Q: The target is a bacterial glycosyltransferase 2-like domain-containing protein.

Target sequence: MRVGLVEPKISIIIPVYNVERYLRECLDSVVNQTLKDIEIICVNDGSTDGSPSILKDYASQDDRIVVINKKS

Starting nanobody, numbered sequentially along the chain: QVQLVETGGGSVQAGDSLTLSCAASERIESLLRIGWYRQVPGKEREPVAALNIKKGRTNYADSVEGRFTISRDNAKNTMYLRMSSLKPEDTAVYYCAAAVLTETLRLEYYWGQGTQVTVSS

Here is the predicted structure of the unmutated complex.
Amino acid sequence: MRVGLVEPKISIIIPVYNVERYLRECLDSVVNQTLKDIEIICVNDGSTDGSPSILKDYASQDDRIVVINKKS
Amino acid sequence: QVQLVETGGGSVQAGDSLTLSCAASERIESLLRIGWYRQVPGKEREPVAALNIKKGRTNYADSVEGRFTISRDNAKNTMYLRMSSLKPEDTAVYYCAAAVLTETLRLEYYWGQGTQVTVSS
């Protein structure tokens, strides 16, 4: 069964706030793990640094990554 | 708490078309995903089709690809499953399901009551 159906095997939820220095390494670790049937939900809690741009870039390259931008 | 109500099930003949509706108590735009599962008695329910709301993408089970189409009408808070070229093996109870991320970052899943689709040869 393809990624994107309602109940994937595992959902990873990553809260993001002003973590541009670490975010790429974190996302690389998650996207490259051996279990491929996952969803990755990144919740941007109003970051003011480069975090939102990094999230956008990763989500454009990996259909498993969903970005949610919260208003603070 | 999201409530989902399926309608449109019924009995049809092989080769016919049928459209299911799923009315949601929340705006479709606020969901992560919404889609359809089906279950034959004695078997595990299986995914059929889904809309990833945030990605704007649709996915289908291999067994229905090319025959079934998922769509939505945001103004009516309703998702649809248009089923064409129906086969007896499509006979099942069809469930609408949705995934929501709560304000406390919990992932919650909601299901409708199901609607029966029966396809006779």

A: Every structure and binding effect here is a computer prediction, not a measurement.

Q: In the binder's CDR2, K54 rests against target V66. What does K54→Y do?

A: Predicted affinity is essentially unchanged. The ring reaches target I68 as well as V66, but binder L101 loses I68, so the gain and loss may cancel.

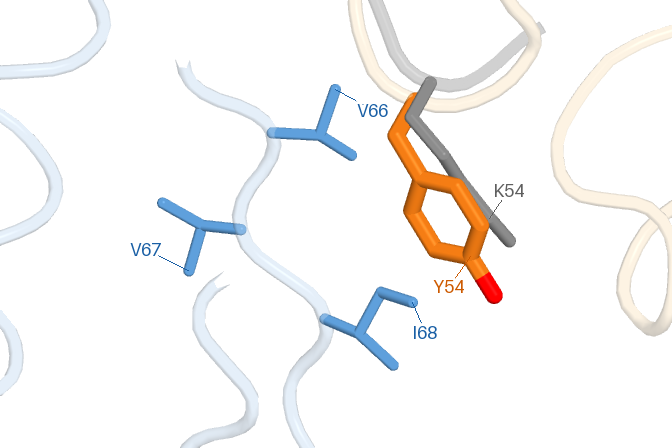
K54→Y beside target V66 and I68, with the old side chain gray, the new one orange and target residues blue. Only one of the repeated predictions is pictured each time, with dashes for its possible hydrogen bonds; only those that persist from model to model count as bonds in the text.

Q: What about N59→M/L105→V/Y109→H? N59 in CDR2 grazes target V3, G4 and L5. In CDR3, L105 meets target V43, and Y109 meets V6 and E7.

A: The variant ties with the start in silico. M59 settles against target L5 and V6, while V105 keeps only faint contacts and H109 has no stable partner.

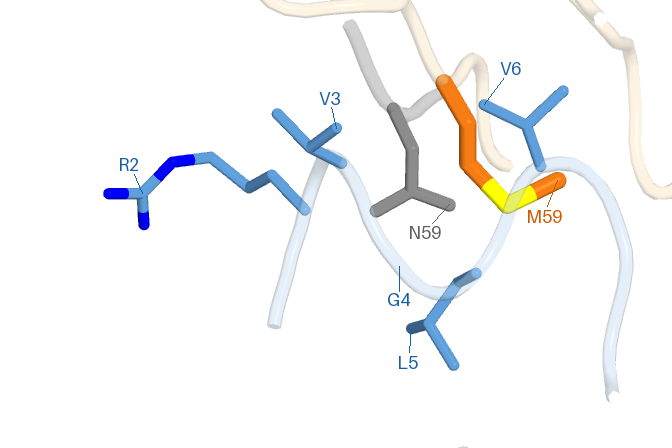
N59→M near target residues R2 through V6.

Q: And K54→F/R106→L/Y109→R? K54 touches target V66, Y109 touches V6 and E7, and R106 in CDR3 has no lasting contact.

A: Predicted affinity hardly moves. F54 covers target V66 and I68, and binder L101 again loses I68. R109 forms a salt bridge with target E7, and L106 stays unengaged.

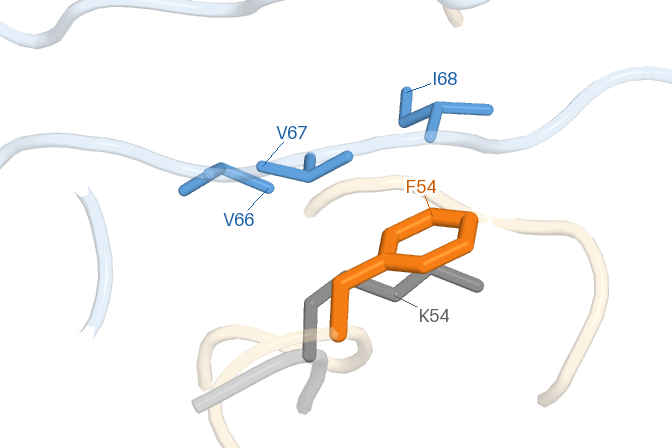
K54→F beside target V66, V67 and I68.

Q: L105→D/Y109→D puts acids where the binder meets target V43, V6 and E7. What follows?

A: It performs much like the start in silico. D105 keeps target V43 and pairs with K70, perhaps offsetting the contacts lost at binder position 109.

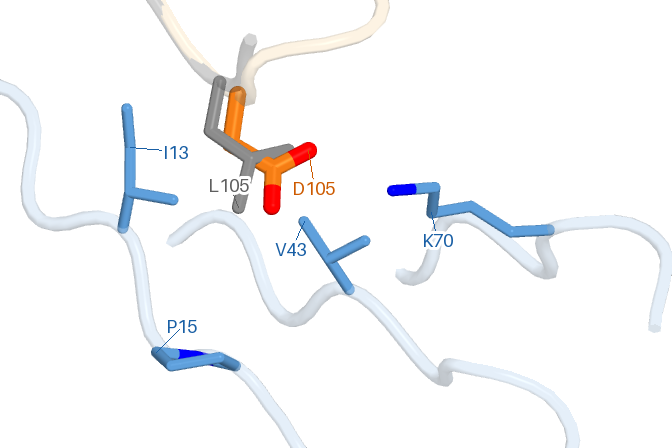
L105→D with target V43 and K70.

Q: In CDR1, L32 touches target I68. R33 hydrogen-bonds to the backbone of target L5 and V6, lies against V6 and P8, and pairs with E39. How does L32→R/R33→Y/N59→T fare, with the lightly engaged N59 also replaced?

A: It underperforms badly in silico, and no reliable binding arrangement emerges. Losing R33's network is a plausible cause, though the edits cannot be separated.

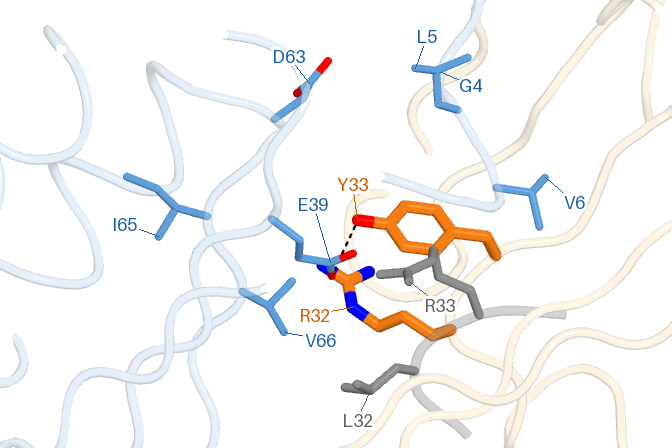
R33→Y and L32→R, with target residues including L5, V6 and E39.

Q: I34 in CDR1 only brushes target V6. What happens with I34→T?

A: Predicted affinity stays about level. Threonine brushes the same residue, suggesting that this side chain contributes little to the interface.

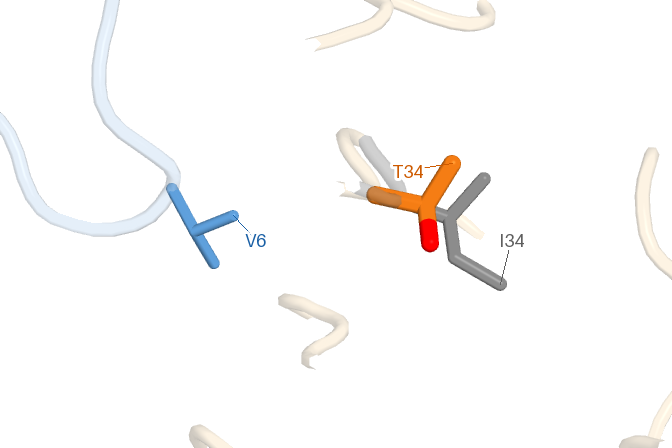
I34→T near target V6.

Q: R57 in CDR2 forms a salt bridge with target D63. What about R57→Y?

A: It is a draw in silico, so the start remains the current lead. Tyrosine hydrogen-bonds to target D63 and contacts R2, which also gains a hydrogen bond from binder N59. These may compensate for the lost charge pair.

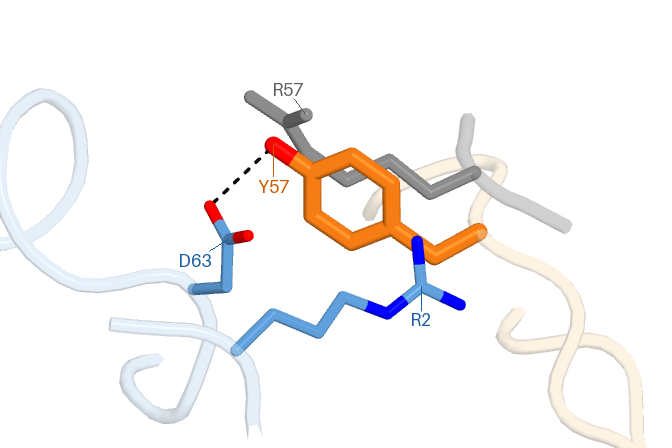
R57→Y with target R2 and D63.

Q: L32→V/Y109→R changes the leucine on target I68 and the tyrosine on V6 and E7. How does it compare?

A: It outperforms the start in silico and becomes the current lead. R109 forms a salt bridge with target E7, while V32 skims E39, I41 and I68. Binder N59 and L105 gain target V6 and P15 respectively, although some packing is lost elsewhere. The charge pair may help, but Y109→R also appears in an earlier neutral variant, so it cannot take sole credit.

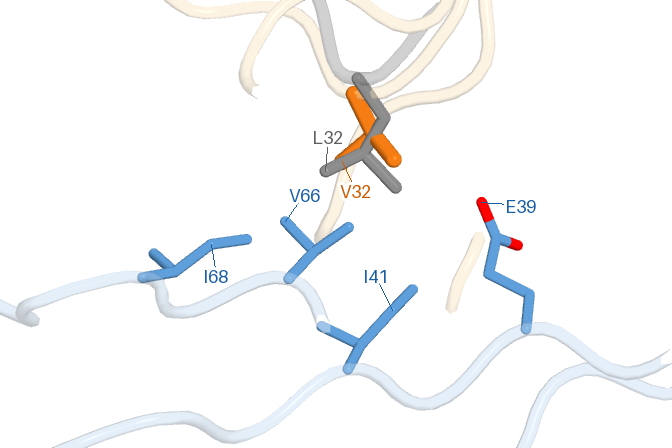
L32→V among target E39, I41, V66 and I68.

Q: On that background, what does R33→G/L105→F/L107→F do? R33 engages target P8 and E39, L105 touches P15 and V43, and L107 in CDR3 touches I41.

A: Predicted affinity is far lower, and the binder cannot be placed with confidence. Glycine cannot supply the salt bridge, and the rings may crowd the target's strands.

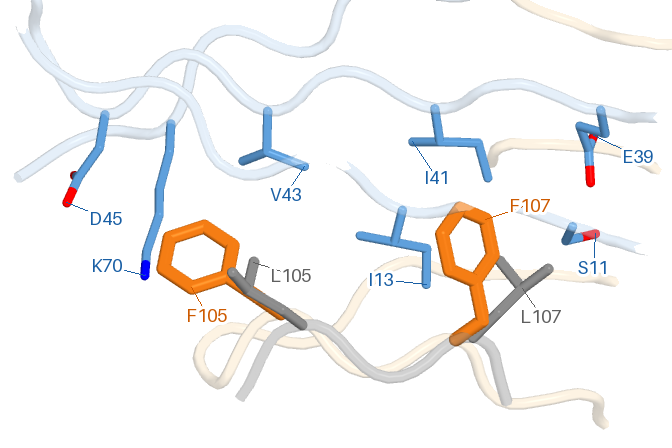
L107→F and L105→F overlaid on the earlier design's pose, near target I13, I41 and V43.

Q: And R57→K/L101→W/L105→Y? R57 pairs with target D63, L101 in CDR3 contacts I13 and I68, and L105 contacts P15 and V43.

A: This variant underperforms by a wide margin in silico, with no dependable model of the complex. Lysine preserves the charge, so the bulky aromatics are the likelier culprits.

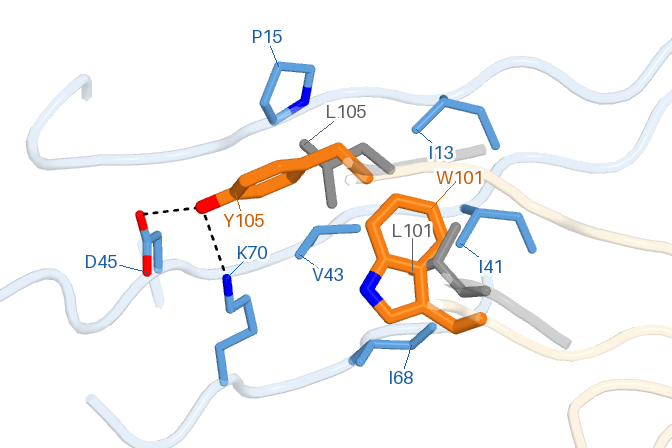
L101→W and L105→Y, with target residues including I13, P15, V43 and I68.

Q: K55 in CDR2 hydrogen-bonds to the backbone of target A59 and I65 and lies against D63. What does K55→L do?

A: Predicted affinity is lower. Leucine touches target V66 but loses those hydrogen bonds. This single edit suggests that an amine reaching backbone carbonyls is worth more here than a hydrophobic contact.

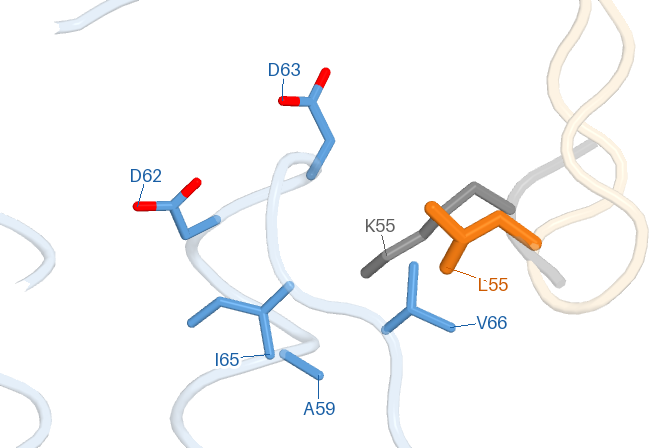
K55→L near target A59, D63, I65 and V66.

Q: K55→Y/R57→K/L107→H changes that same lysine, the arginine on target D63 and the leucine on I41. What is the result?

A: It falls far below the current lead in predicted affinity, and its placement is uncertain. Losing K55 probably contributes, and a polar histidine may be a poor match for target I41.

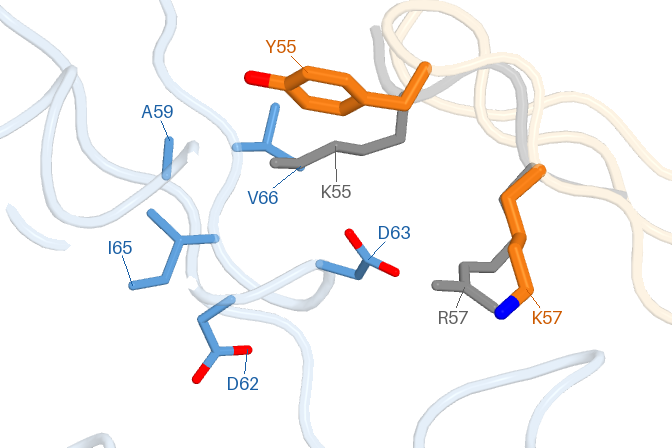
K55→Y and R57→K overlaid on the earlier design's pose, near target A59, D63 and I65.

Q: L101 sits against target I13 and I68. How about L101→M?

A: There is no clear change in silico, and the edit is not kept. Methionine retains both partners and adds target I41 and V43. A flexible hydrophobic chain seems acceptable, but extra contacts need not bring a gain.

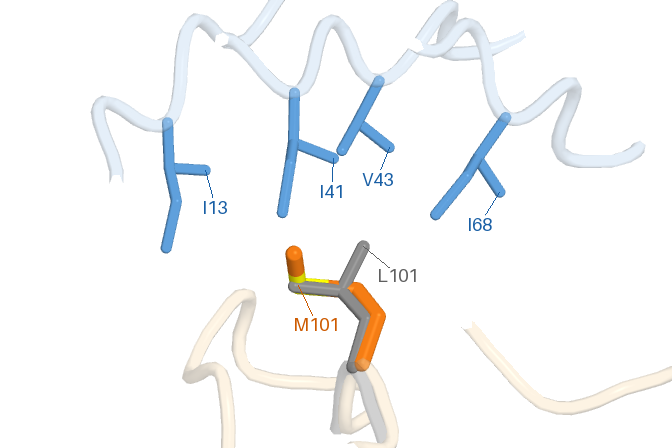
L101→M among target I13, I41, V43 and I68.

Q: N52 in CDR2 makes only glancing contact with target E39 and V66. What does N52→I do?

A: Predicted affinity is higher, making this the current lead. I52 itself just grazes target V66, while binder K55 gains a hydrogen bond to the backbone of target D62. The benefit may come through loop positioning, since I52's own contacts do not explain it.

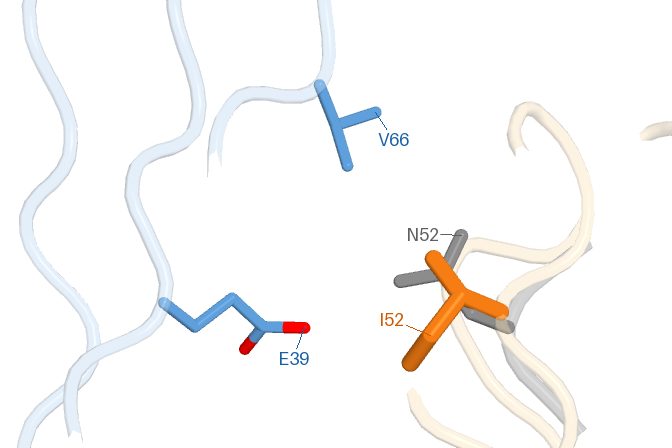
N52→I near target E39 and V66.

Q: What about L31→F/K54→Y/A99→N? K54 touches target V66, while L31 in CDR1 and A99 in CDR3 have no consistent partners.

A: The variant outperforms the current lead in silico, and all three edits carry forward. Y54 adds target I68, but F31 and N99 remain unengaged. Binder L101 loses target I68, and K55 loses its bond to target D62. With K54→Y neutral on its own earlier, the contacts leave this gain unexplained.

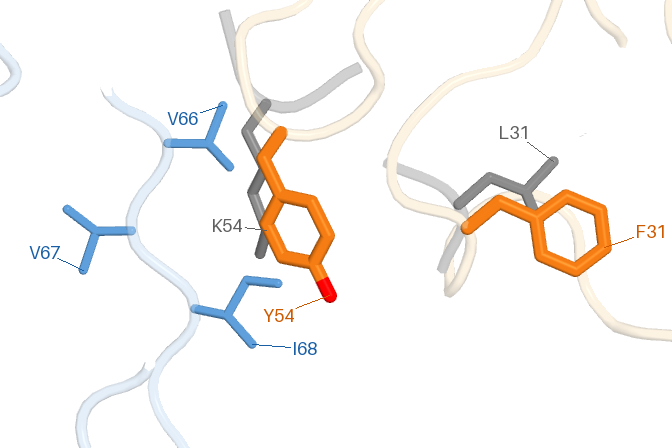
K54→Y and L31→F, with target V66, V67 and I68.

Q: Now Y54 covers target V66 and I68, R57 pairs with D63, and N59 contacts L5 and V6, hydrogen-bonding to the L5 backbone. How does Y54→V/R57→I/N59→G fare?

A: Predicted affinity is higher, and this becomes the current lead. V54 keeps target V66, I57 touches D63 without a salt bridge, and G59 only skims V6. Binder R33 regains a backbone hydrogen bond to target L5, and binder K55 regains target D62 and V66. Smaller neighbors may let those two long side chains settle better.

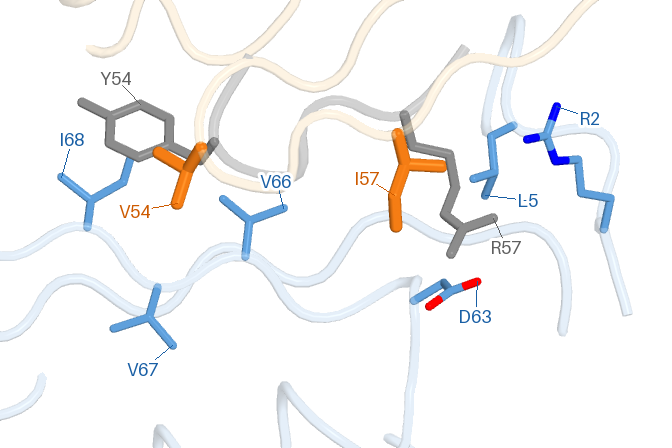
Y54→V and R57→I, with target residues including D63, V66 and I68.

Q: And A50→G/I57→P/L101→T? A50 in CDR2 rests on target V6, I57 on D63 and L101 on I13.

A: It underperforms heavily in silico. G50 and P57 disengage, T101 merely brushes target I41, and binder R33 loses its bond to target L5. Reduced hydrophobic packing could explain this, as could glycine and proline disturbing CDR2.

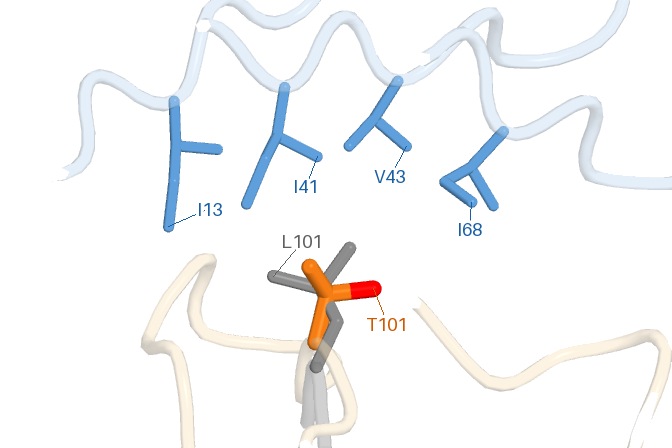
L101→T among target I13, I41, V43 and I68.

Q: L101 lies against target I13, which R106 only grazes. What does L101→A/R106→Y do?

A: Predicted affinity drops sharply. A101 loses target I13 and scarcely reaches I68, while Y106 grazes I13 as arginine does. Binder L105 picks up target I13, apparently without compensating. Shortening residue 101 is the likelier cause, though it is not isolated.

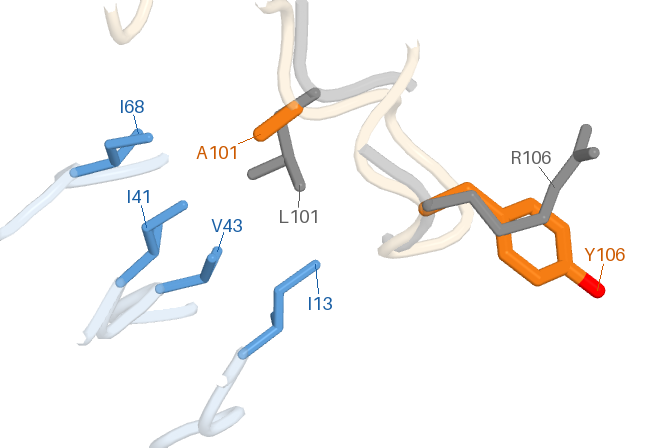
L101→A and R106→Y, with target I13, I41, V43 and I68.

Q: What about R33→S/L101→I/L105→S? R33 engages target L5, V6, P8 and E39, L101 touches I13, and L105 touches P15 and V43.

A: Predicted affinity is much lower, with no trustworthy pose to inspect. Serine probably replaces neither arginine's reach and charge nor leucine's hydrophobic surface. The effect of I101 cannot be separated out.

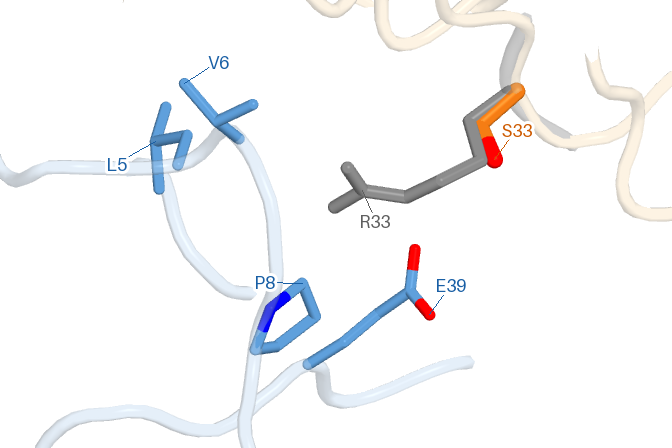
R33→S overlaid on the earlier design's pose, near target L5, V6, P8 and E39.

Q: Which design comes out best overall?

A: The one carrying L31→F/L32→V/N52→I/K54→V/R57→I/N59→G/A99→N/Y109→R. Its predicted affinity is far higher than the start's, and its interface is modelled with confidence.

Its sequence: QVQLVETGGGSVQAGDSLTLSCAASERIESFVRIGWYRQVPGKEREPVAALIIVKGITGYADSVEGRFTISRDNAKNTMYLRMSSLKPEDTAVYYCAANVLTETLRLERYWGQGTQVTVSS

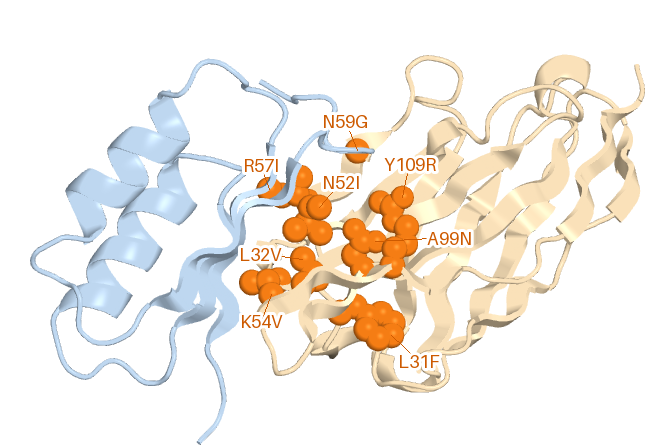
The whole final complex, with the target pale blue, the binder pale orange and side chains that differ from the start as orange spheres.

Q: What does this target want from a binder?

A: The predictions favor two long, positively charged anchors. Binder R33 pairs with target E39 and bonds to the L5 and V6 backbone, while binder K55 bonds to the backbone of target A59, D62 and I65. Every variant replacing either underperforms in silico, though only K55 is changed alone.

They also favor medium-sized hydrophobic side chains in CDR3: L101 on target I13, L105 on P15 and V43, and L107 on I41. Methionine is tolerated at 101, and valine and aspartate appear at 105 in neutral variants. Around this core, the best design places V32 on target I41, A50 on V6, V54 on V66 and I57 on D63, with R109 and framework Y37 engaging target E7. Isoleucine is favored over asparagine at binder position 52, despite little direct contact.

The predictions argue against removing either anchor. Less certainly, because the edits come in groups, they also disfavor aromatic rings in place of those three leucines, short side chains at 101, and glycine at 50 combined with proline at 57.